Our target was an exonuclease domain-containing protein from Alphaproteobacteria, possibly just one domain of it: MICDLETTGTPRVNFAEEQKRKVMTLFLDAWDEACAQGIPSELLSEVCLYLALTDLVEDHGEDDVADIIETLPYRIRTGEFTMEEERH

Our starting binder was a nanobody of 122 residues: QVQLQESGGGLVQPGGSLRLSCAASDFTFSLYRMYWVRQAPGEGREWVSVISDDGSRIYYADSVKGRFTIARDNVKNTLYLLMDSLKSDDTAVYYCAALAWDPSVSKLYKHWGQGTQVTVSS

Predicted complex (target, then binder):
């Protein structure tokens, strides 16, 4: 049966990367459509952050999400979210 | 090392047409969402147009809809902007940009071109 595929690694890893690619494509399409309508990117960022936090809190609870958020300042300052050529 | 190089800019009269090209090298062009962005003197950058990696999704800023056409050739690794009915307000340096996300390392990659000057003047 197919139920053992999750232990082999490669097909599971490729499936997760495929799903992430699909999600990124959907969000970039929506982002670009909003820009075409003249919506400021700051509003897009605010709404995306709100939706992400609301979903995480529903799944994991406030305390666990707050613990995750406490890691963000260091990750931001060390460049995890900084695009390679935009910091010039 | 230059990974994106624009060409085709120049001086044109109002109502005229120009075709900009953006040649890509040293990265896998077909995986990238491609953009045109322009910057007029003394102003911030203005988003102009975007085309998805396979060309199936295209969007334009309201200021250029119906006058500009974005296209890509994934065999020649080239992005195009066909500009018709040009106005003085279209005078700017035009940049191409490329964006892709690599989920294996969770990083966004962005490349900017060098820019090409478009001047619409009588």
């Amino acid at each position: 049966m197919i139920c053992d595929l999750e232990t082999t690694g490669t097909p599971r890893v490729n499936f997760a990367e495929e799903q992430k690619r699909k999600v990124m494509t959907l969000f970039l399409d929506a982002w670009d459509e909003a820009c075409a309508q003249g919506i400021p990117s700051e509003l897009l960022s605010e709404v995306c952050l709100y939706l992400a936090l609301t979903d995480l809190v529903e799944d994991h609870g406030e305390d666990d999400v707050a613990d995750i958020i406490e890691t963000l300042p260091y990750r931001i300052r060390t460049g995890e979210f900084t695009m390679e050529e935009e910091r010039h | 090392q230059v990974q994106l190089q624009e060409s085709g800019g120049g001086l044109v009269q109002p109502g005229g047409s120009l075709r900009l090209s953006c040649a890509a090298s040293d990265f896998t062009f077909s995986l990238y969402r491609m953009y045109w962005v322009r910057q007029a003197p003394g102003e911030g950058r203005e988003w102009v147009s975007v085309i998805s990696d396979d060309g199936s999704r295209i969007y334009y800023a309201d200021s250029v809809k119906g006058r500009f056409t974005i296209a890509r050739d994934n065999v020649k690794n080239t992005l195009y902007l066909l500009m018709d009915s040009l106005k003085s307000d279209d005078t700017a340096v035009y940049y191409c940009a490329a964006l892709a996300w690599d989920p294996s390392v969770s990083k966004l990659y962005k490349h900017w071109g060098q820019g090409t000057q478009v001047t619409v003047s009588s």

The site had two parts. Along a helical stretch, the target offered basic K20 and R21, hydrophobic M24 and L28, and then acidic D29, D32 and E33. In a loop near its C-terminus, M83 sat beside another acidic run, E84, E85 and E86. All structures and outcomes here were computed predictions, and experiments might show something different. Each mutant was built on the best design so far, the current lead, and compared with it.

We began with Y35F+R57H+P103K, one mutation in each of the nanobody's binding loops, or CDRs. Y35 had hydrogen-bonded to target D32, R57 had formed a salt bridge with target D29, and P103 had rested against target E17, K20 and R21. The prediction flagged a possible loss of affinity. No reliable pose emerged, so the lost hydroxyl, the lost arginine and a lysine placed near basic residues all remained suspects.

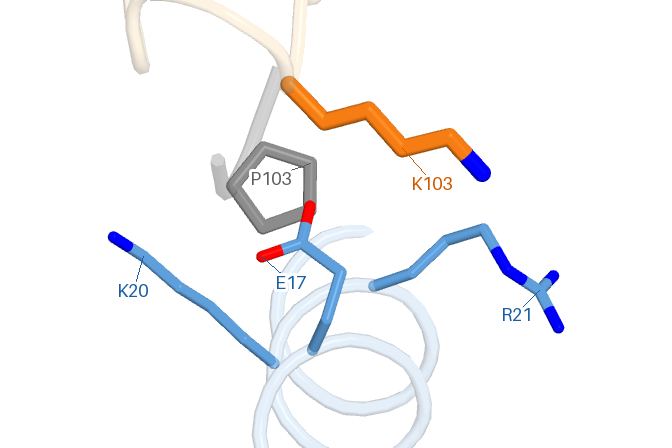
P103K is shown with target E17, K20 and R21, with the old side chain gray, the new one orange and target residues blue. The close-ups each come from a single predicted structure, whose polar contacts are dashed; the discussion ignores those that don't recur across predictions.

Next came R33T+R57T+P103G. In CDR1, R33 had lain against target L28 and formed salt bridges with D29 and D32, while binder R57 and P103 met the same helical stretch. These mutations rendered the modelled binder far less sticky toward the target. It could not be placed with confidence. Removing both arginines from an acidic patch was a plausible cause, though the glycine may have contributed.

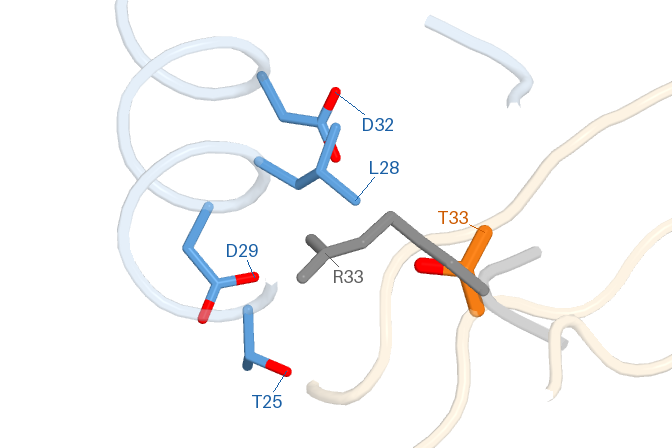
R33T is shown with target T25, L28, D29 and D32.

D26G changed a CDR1 residue that had no lasting contact with the target. Swapping in glycine was predicted to leave an about equally good binder. The glycine made no steady contact either. Elsewhere, binder R57 stopped packing against target D29, and binder P103 against target E17, apparently at little cost.

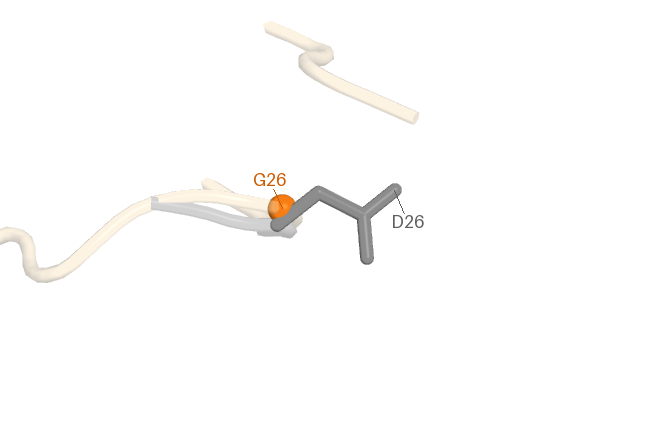
D26G is shown, with no target residue near enough to draw.

H111N replaced a CDR3 histidine that had hydrogen-bonded to target E85. The computed complex was likely no tighter or looser than with the current lead. Asparagine bonded to the backbone of target E86 instead, and binder K110 gained a backbone hydrogen bond with target E84, which suggested an even trade.

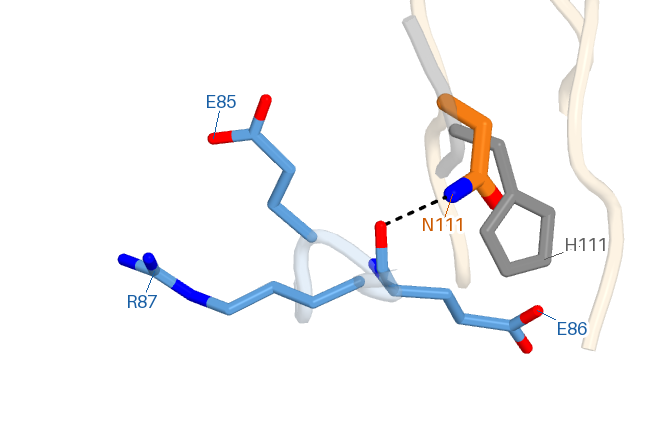
H111N is shown with target E85, E86 and R87.

R33I altered only the arginine that had touched target L28 and paired with D29 and D32. Should the binder carry it, affinity was expected to fall steeply. The model found no dependable pose. Isoleucine could in principle pack against a leucine but could not pair with carboxylates, so arginine's charge and reach were probably what mattered.

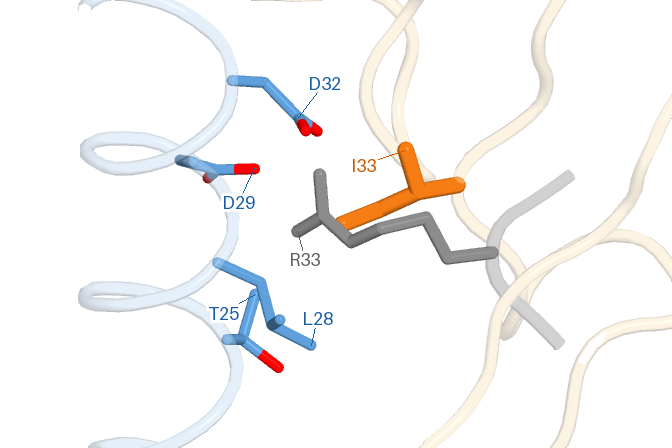
R33I is shown with target T25, L28, D29 and D32.

R57S removed the CDR2 arginine that had also paired with target D29. The prediction flagged it as possibly neutral for affinity. Serine only grazed that aspartate, so this salt bridge appeared dispensable. Two arginines facing the same acidic patch seemed to be of very different value.

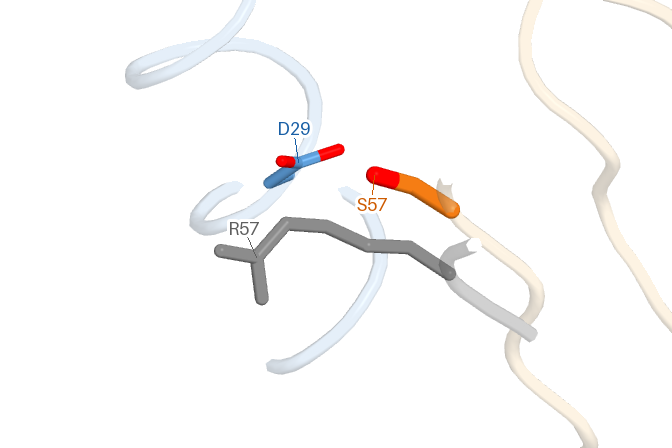
R57S is shown beside target D29.

R33L+W101I+L108Y combined a change at the arginine facing target D29 and D32 with two in CDR3. W101 had leaned on target K20 and M24, and L108 on target M83. Together the mutations made the binder much less sticky in the model, which gave no trustworthy pose. Losing R33 might have been enough, judging by R33I, but the three effects could not be separated.

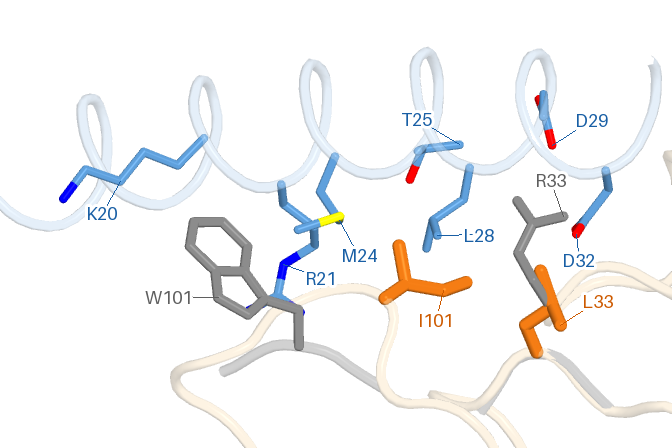
R33L and W101I, laid onto the earlier design's pose, are shown with target K20, R21, M24, T25, L28, D29 and D32.

K110Q took the charge off a CDR3 residue lying against target M83. With glutamine swapped in, predicted binding stayed about as strong. Q110 kept that packing and added a backbone hydrogen bond with target E84, while binder H111 settled against target E86. The lysine's charge seemed unnecessary, and the starting design remained the current lead.

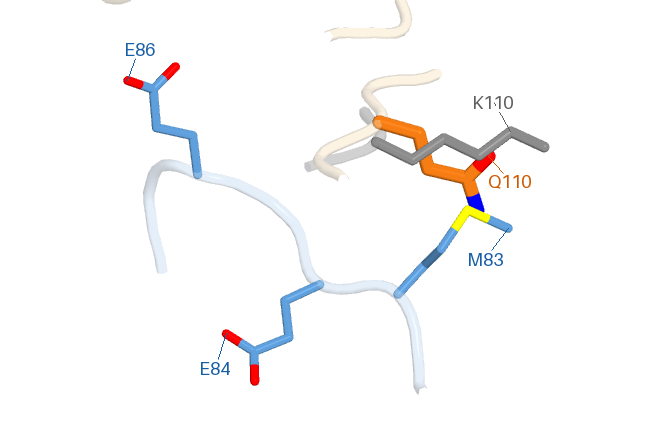
K110Q is shown with target M83, E84 and E86.

W101Y exchanged the aromatic side chain that had rested on target K20 and M24. The modelled complex was likely tighter, and this mutant became the current lead. Tyrosine kept both contacts, binder S106 gained a hydrogen bond to target K20, and binder H111 packed against target E86. Perhaps the smaller ring preserved a flat packing face while letting CDR3 settle more favorably.

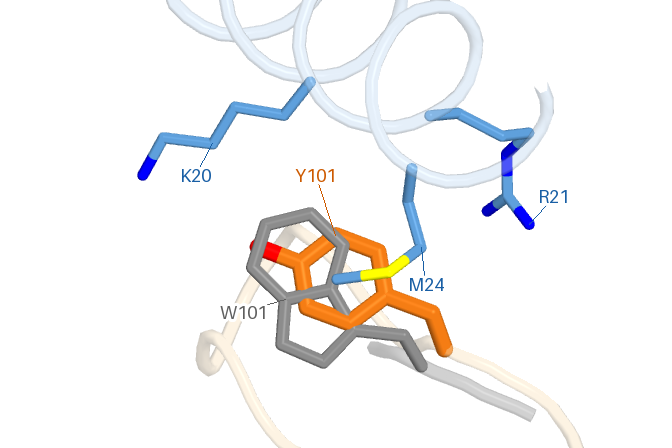
W101Y is shown with target K20, R21 and M24.

In Y35Q+Y101G+S104A, the mutations fell on the tyrosine bonded to target D32, the tyrosine against target K20 and M24, and a CDR3 serine that just brushed target E17. If the binder carried all three, its predicted affinity dropped sharply. No convincing pose remained. Stripping two aromatic rings from the interface seemed the likeliest reason, although no single mutation could be blamed.

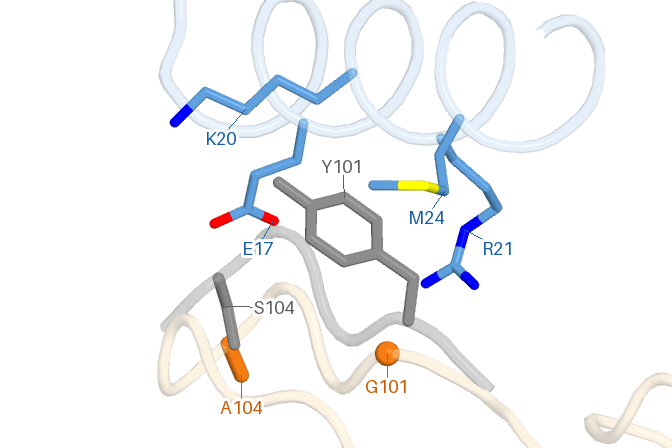
Y101G and S104A, laid onto the earlier design's pose, are shown with target E17, K20, R21 and M24.

P103A replaced the CDR3 proline that had sat against target E17, K20 and R21. The computed flag was for possibly unchanged affinity. Alanine still touched target E17 and R21, though no longer K20, so neither the proline ring nor that particular contact looked essential.

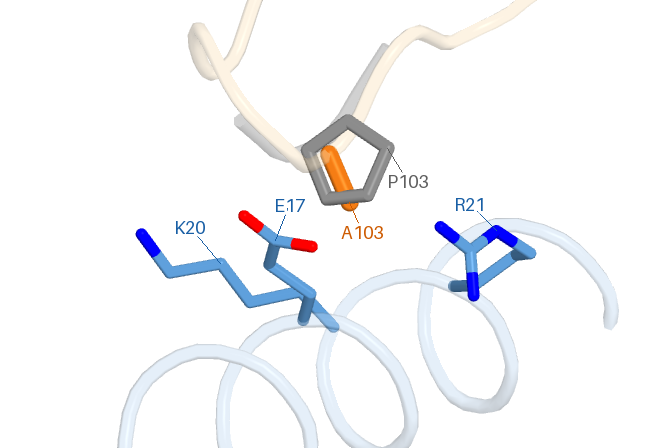
P103A is shown with target E17, K20 and R21.

Y101I put a branched aliphatic side chain where the ring had met target K20 and M24. It rendered the binder far less sticky in the prediction, and no pose could be assigned reliably. Since tryptophan and tyrosine had both served here, the position probably needed a broad aromatic face, with hydrophobicity alone falling short.

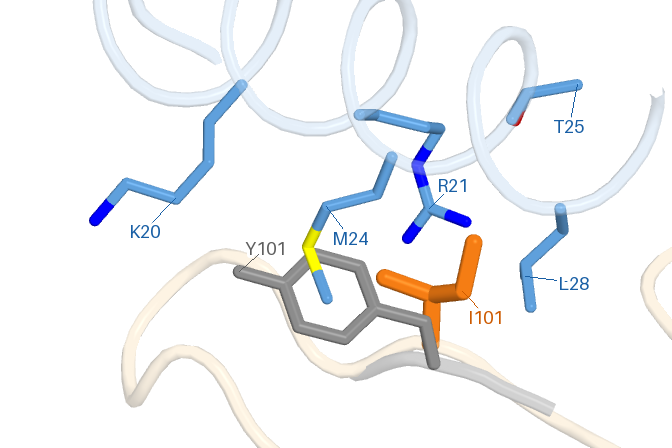
Y101I is shown with target K20, R21, M24, T25 and L28.

P103H returned to the proline beside target E17, K20 and R21. Swapping in histidine was predicted to leave a weaker binder. Histidine touched target E17 and R21 just as alanine had, so the contacts did not explain the difference. A bulkier, polar ring may simply have been harder to accommodate.

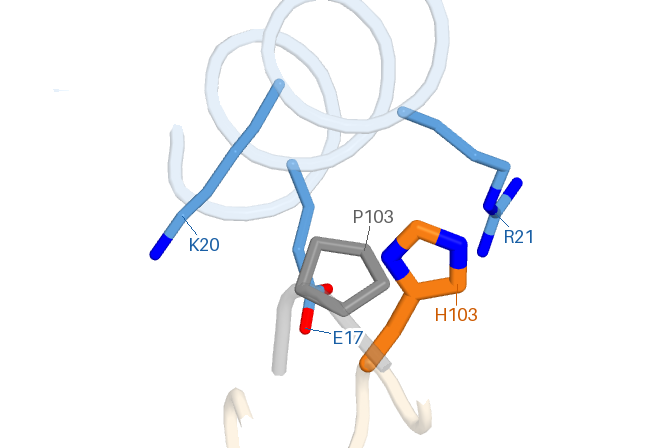
P103H is shown with target E17, K20 and R21.

Y59K changed a CDR2 tyrosine that had been lying against target D29 and E33. The predicted complex was likely tighter than with the current lead, so Y59K was carried forward alongside W101Y. Lysine packed against target D32 and E33 and formed a salt bridge with the latter, while binder H111 gained a hydrogen bond to the backbone of target E86. A positive charge presumably suited this acidic patch better than a neutral ring.

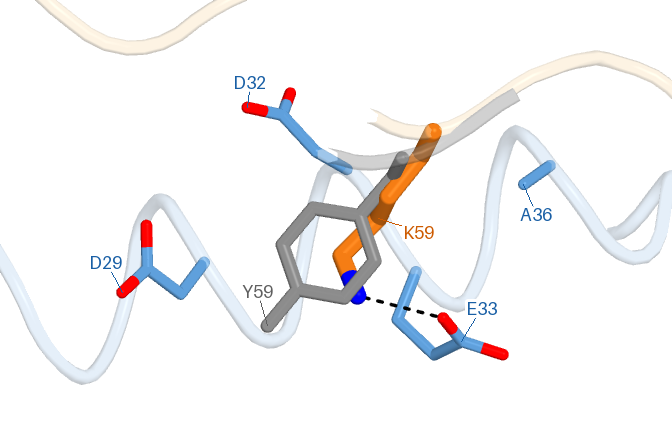
Y59K is shown with target D29, D32, E33 and A36.

K110N shortened the residue that touched target M83 and, by now, shared a backbone hydrogen bond with target E84. Should the binder carry asparagine there, affinity was expected to hold steady. Both contacts survived, which made sense for an interaction made partly through the main chain.

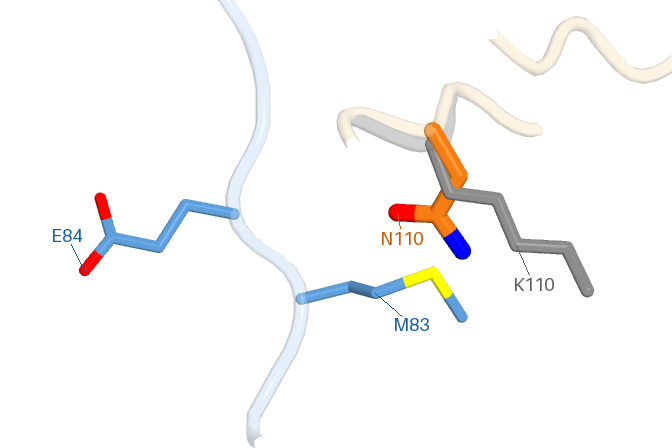
K110N is shown with target M83 and E84.

V50K+L108F+Y109K involved both parts of the site. V50, in CDR2, had touched target D32, while in CDR3, L108 had met target M83 and Y109 had lain along target E84 and E86. The model flagged a possible large loss of affinity and settled on no clear pose. Crowding at binder positions 50 or 108, or losing the ring at 109, may have outweighed any benefit from placing lysines near acids.

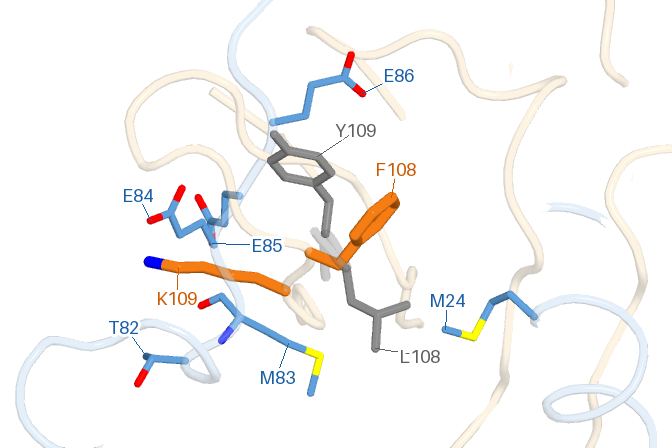
L108F and Y109K, laid onto the earlier design's pose, are shown with target M24 and T82 through E86.

S106D+L108M+K110Q lay entirely in CDR3. S106 had hydrogen-bonded to target K20, L108 and K110 had both touched target M83, and K110 had bonded to the backbone of target E84. The combination rendered the modelled binder stickier, and it became the current lead. D106 formed a salt bridge with target K20. M108 reached target M24 as well as M83 and made a backbone hydrogen bond with target E84. Q110 kept the lysine's contacts, and binder L99 picked up target M83. Because K110Q had been neutral in an earlier background, the new charge pair, the flexible methionine or both probably supplied the gain.

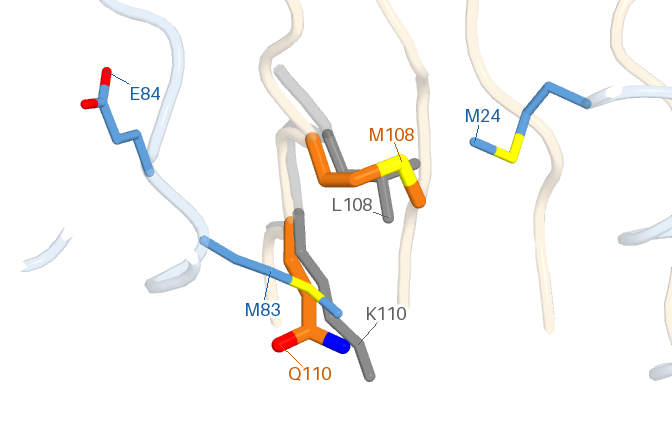
K110Q and L108M are shown with target M24, M83 and E84.

K59V+K107H+Y109N replaced two lysines, which had formed salt bridges with target E33 and E84 respectively, and the tyrosine against target E84 and E86. Swapping these in left a binder predicted to be weaker. V59 only skimmed target E33 and A36, H107 scarcely reached target T82, and N109 held no steady contact. The pose shifted, and binder Q3, F27 and T28 lost contacts with target E86. New bonds from binder R57 to target D29 and E33, and from binder W112 to target E85, apparently did not compensate.

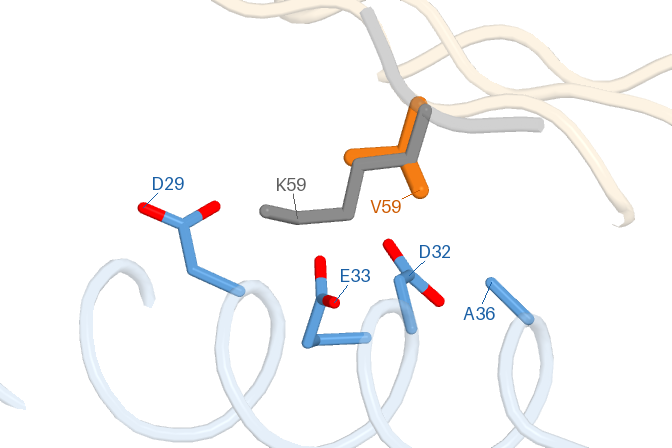
K59V is shown with target D29, D32, E33 and A36.

Y35K substituted the CDR1 tyrosine that had both packed against target D32 and hydrogen-bonded to it. The computed complex was likely looser than with the current lead. Despite its complementary charge, lysine made no stable contact with the target. The rigid ring had probably held its hydroxyl in a position that a flexible amine did not reproduce.

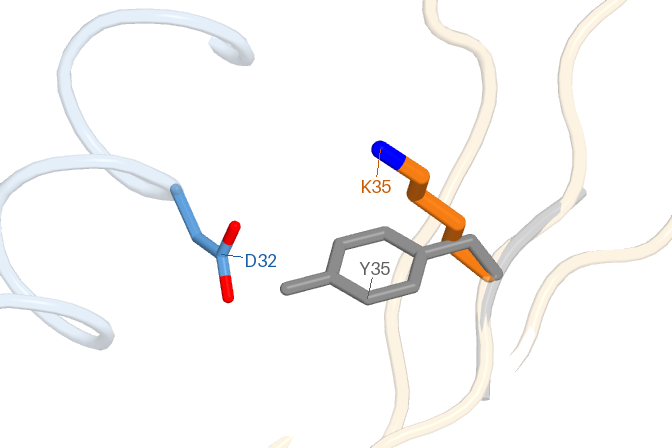
Y35K is shown beside target D32.

The best design overall carried Y59K+W101Y+S106D+L108M+K110Q. It ranked far above the start in the predictions, and its interface was modelled with confidence.

Its sequence was: QVQLQESGGGLVQPGGSLRLSCAASDFTFSLYRMYWVRQAPGEGREWVSVISDDGSRIKYADSVKGRFTIARDNVKNTLYLLMDSLKSDDTAVYYCAALAYDPSVDKMYQHWGQGTQVTVSS

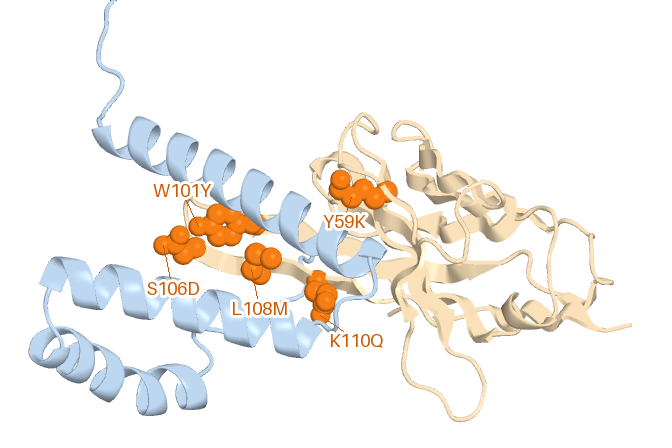
The whole final complex is shown with the target pale blue, the binder pale orange and the side chains that differ from the start as orange spheres.

So what did this target want from a binder? Opposite its acidic D29, D32 and E33, the predictions favored arginine at binder position 33, tyrosine at 35 and lysine at 59, with binder W47 and V50 packing alongside. Against target K20 and M24, they favored an aromatic ring at 101, tyrosine over tryptophan, with a compact proline or alanine nearby at 103. They also favored aspartate at 106 to pair with target K20, and methionine at 108 to span target M24 and M83, although these were only tested together.

Along the target's acidic loop, the favored design used backbone hydrogen bonds from binder positions 108 and 110, a lysine at 107 and a tyrosine at 109, the last two probed only in combinations. Binder positions 26, 57, 110 and 111 tolerated the single mutations tried.

The predictions argued most strongly against giving up the binder's R33 or its ring at 101, and also against histidine at 103 and lysine at 35. Even on so acidic a surface, added positive charge seemed to help only where the side chain could actually engage a partner.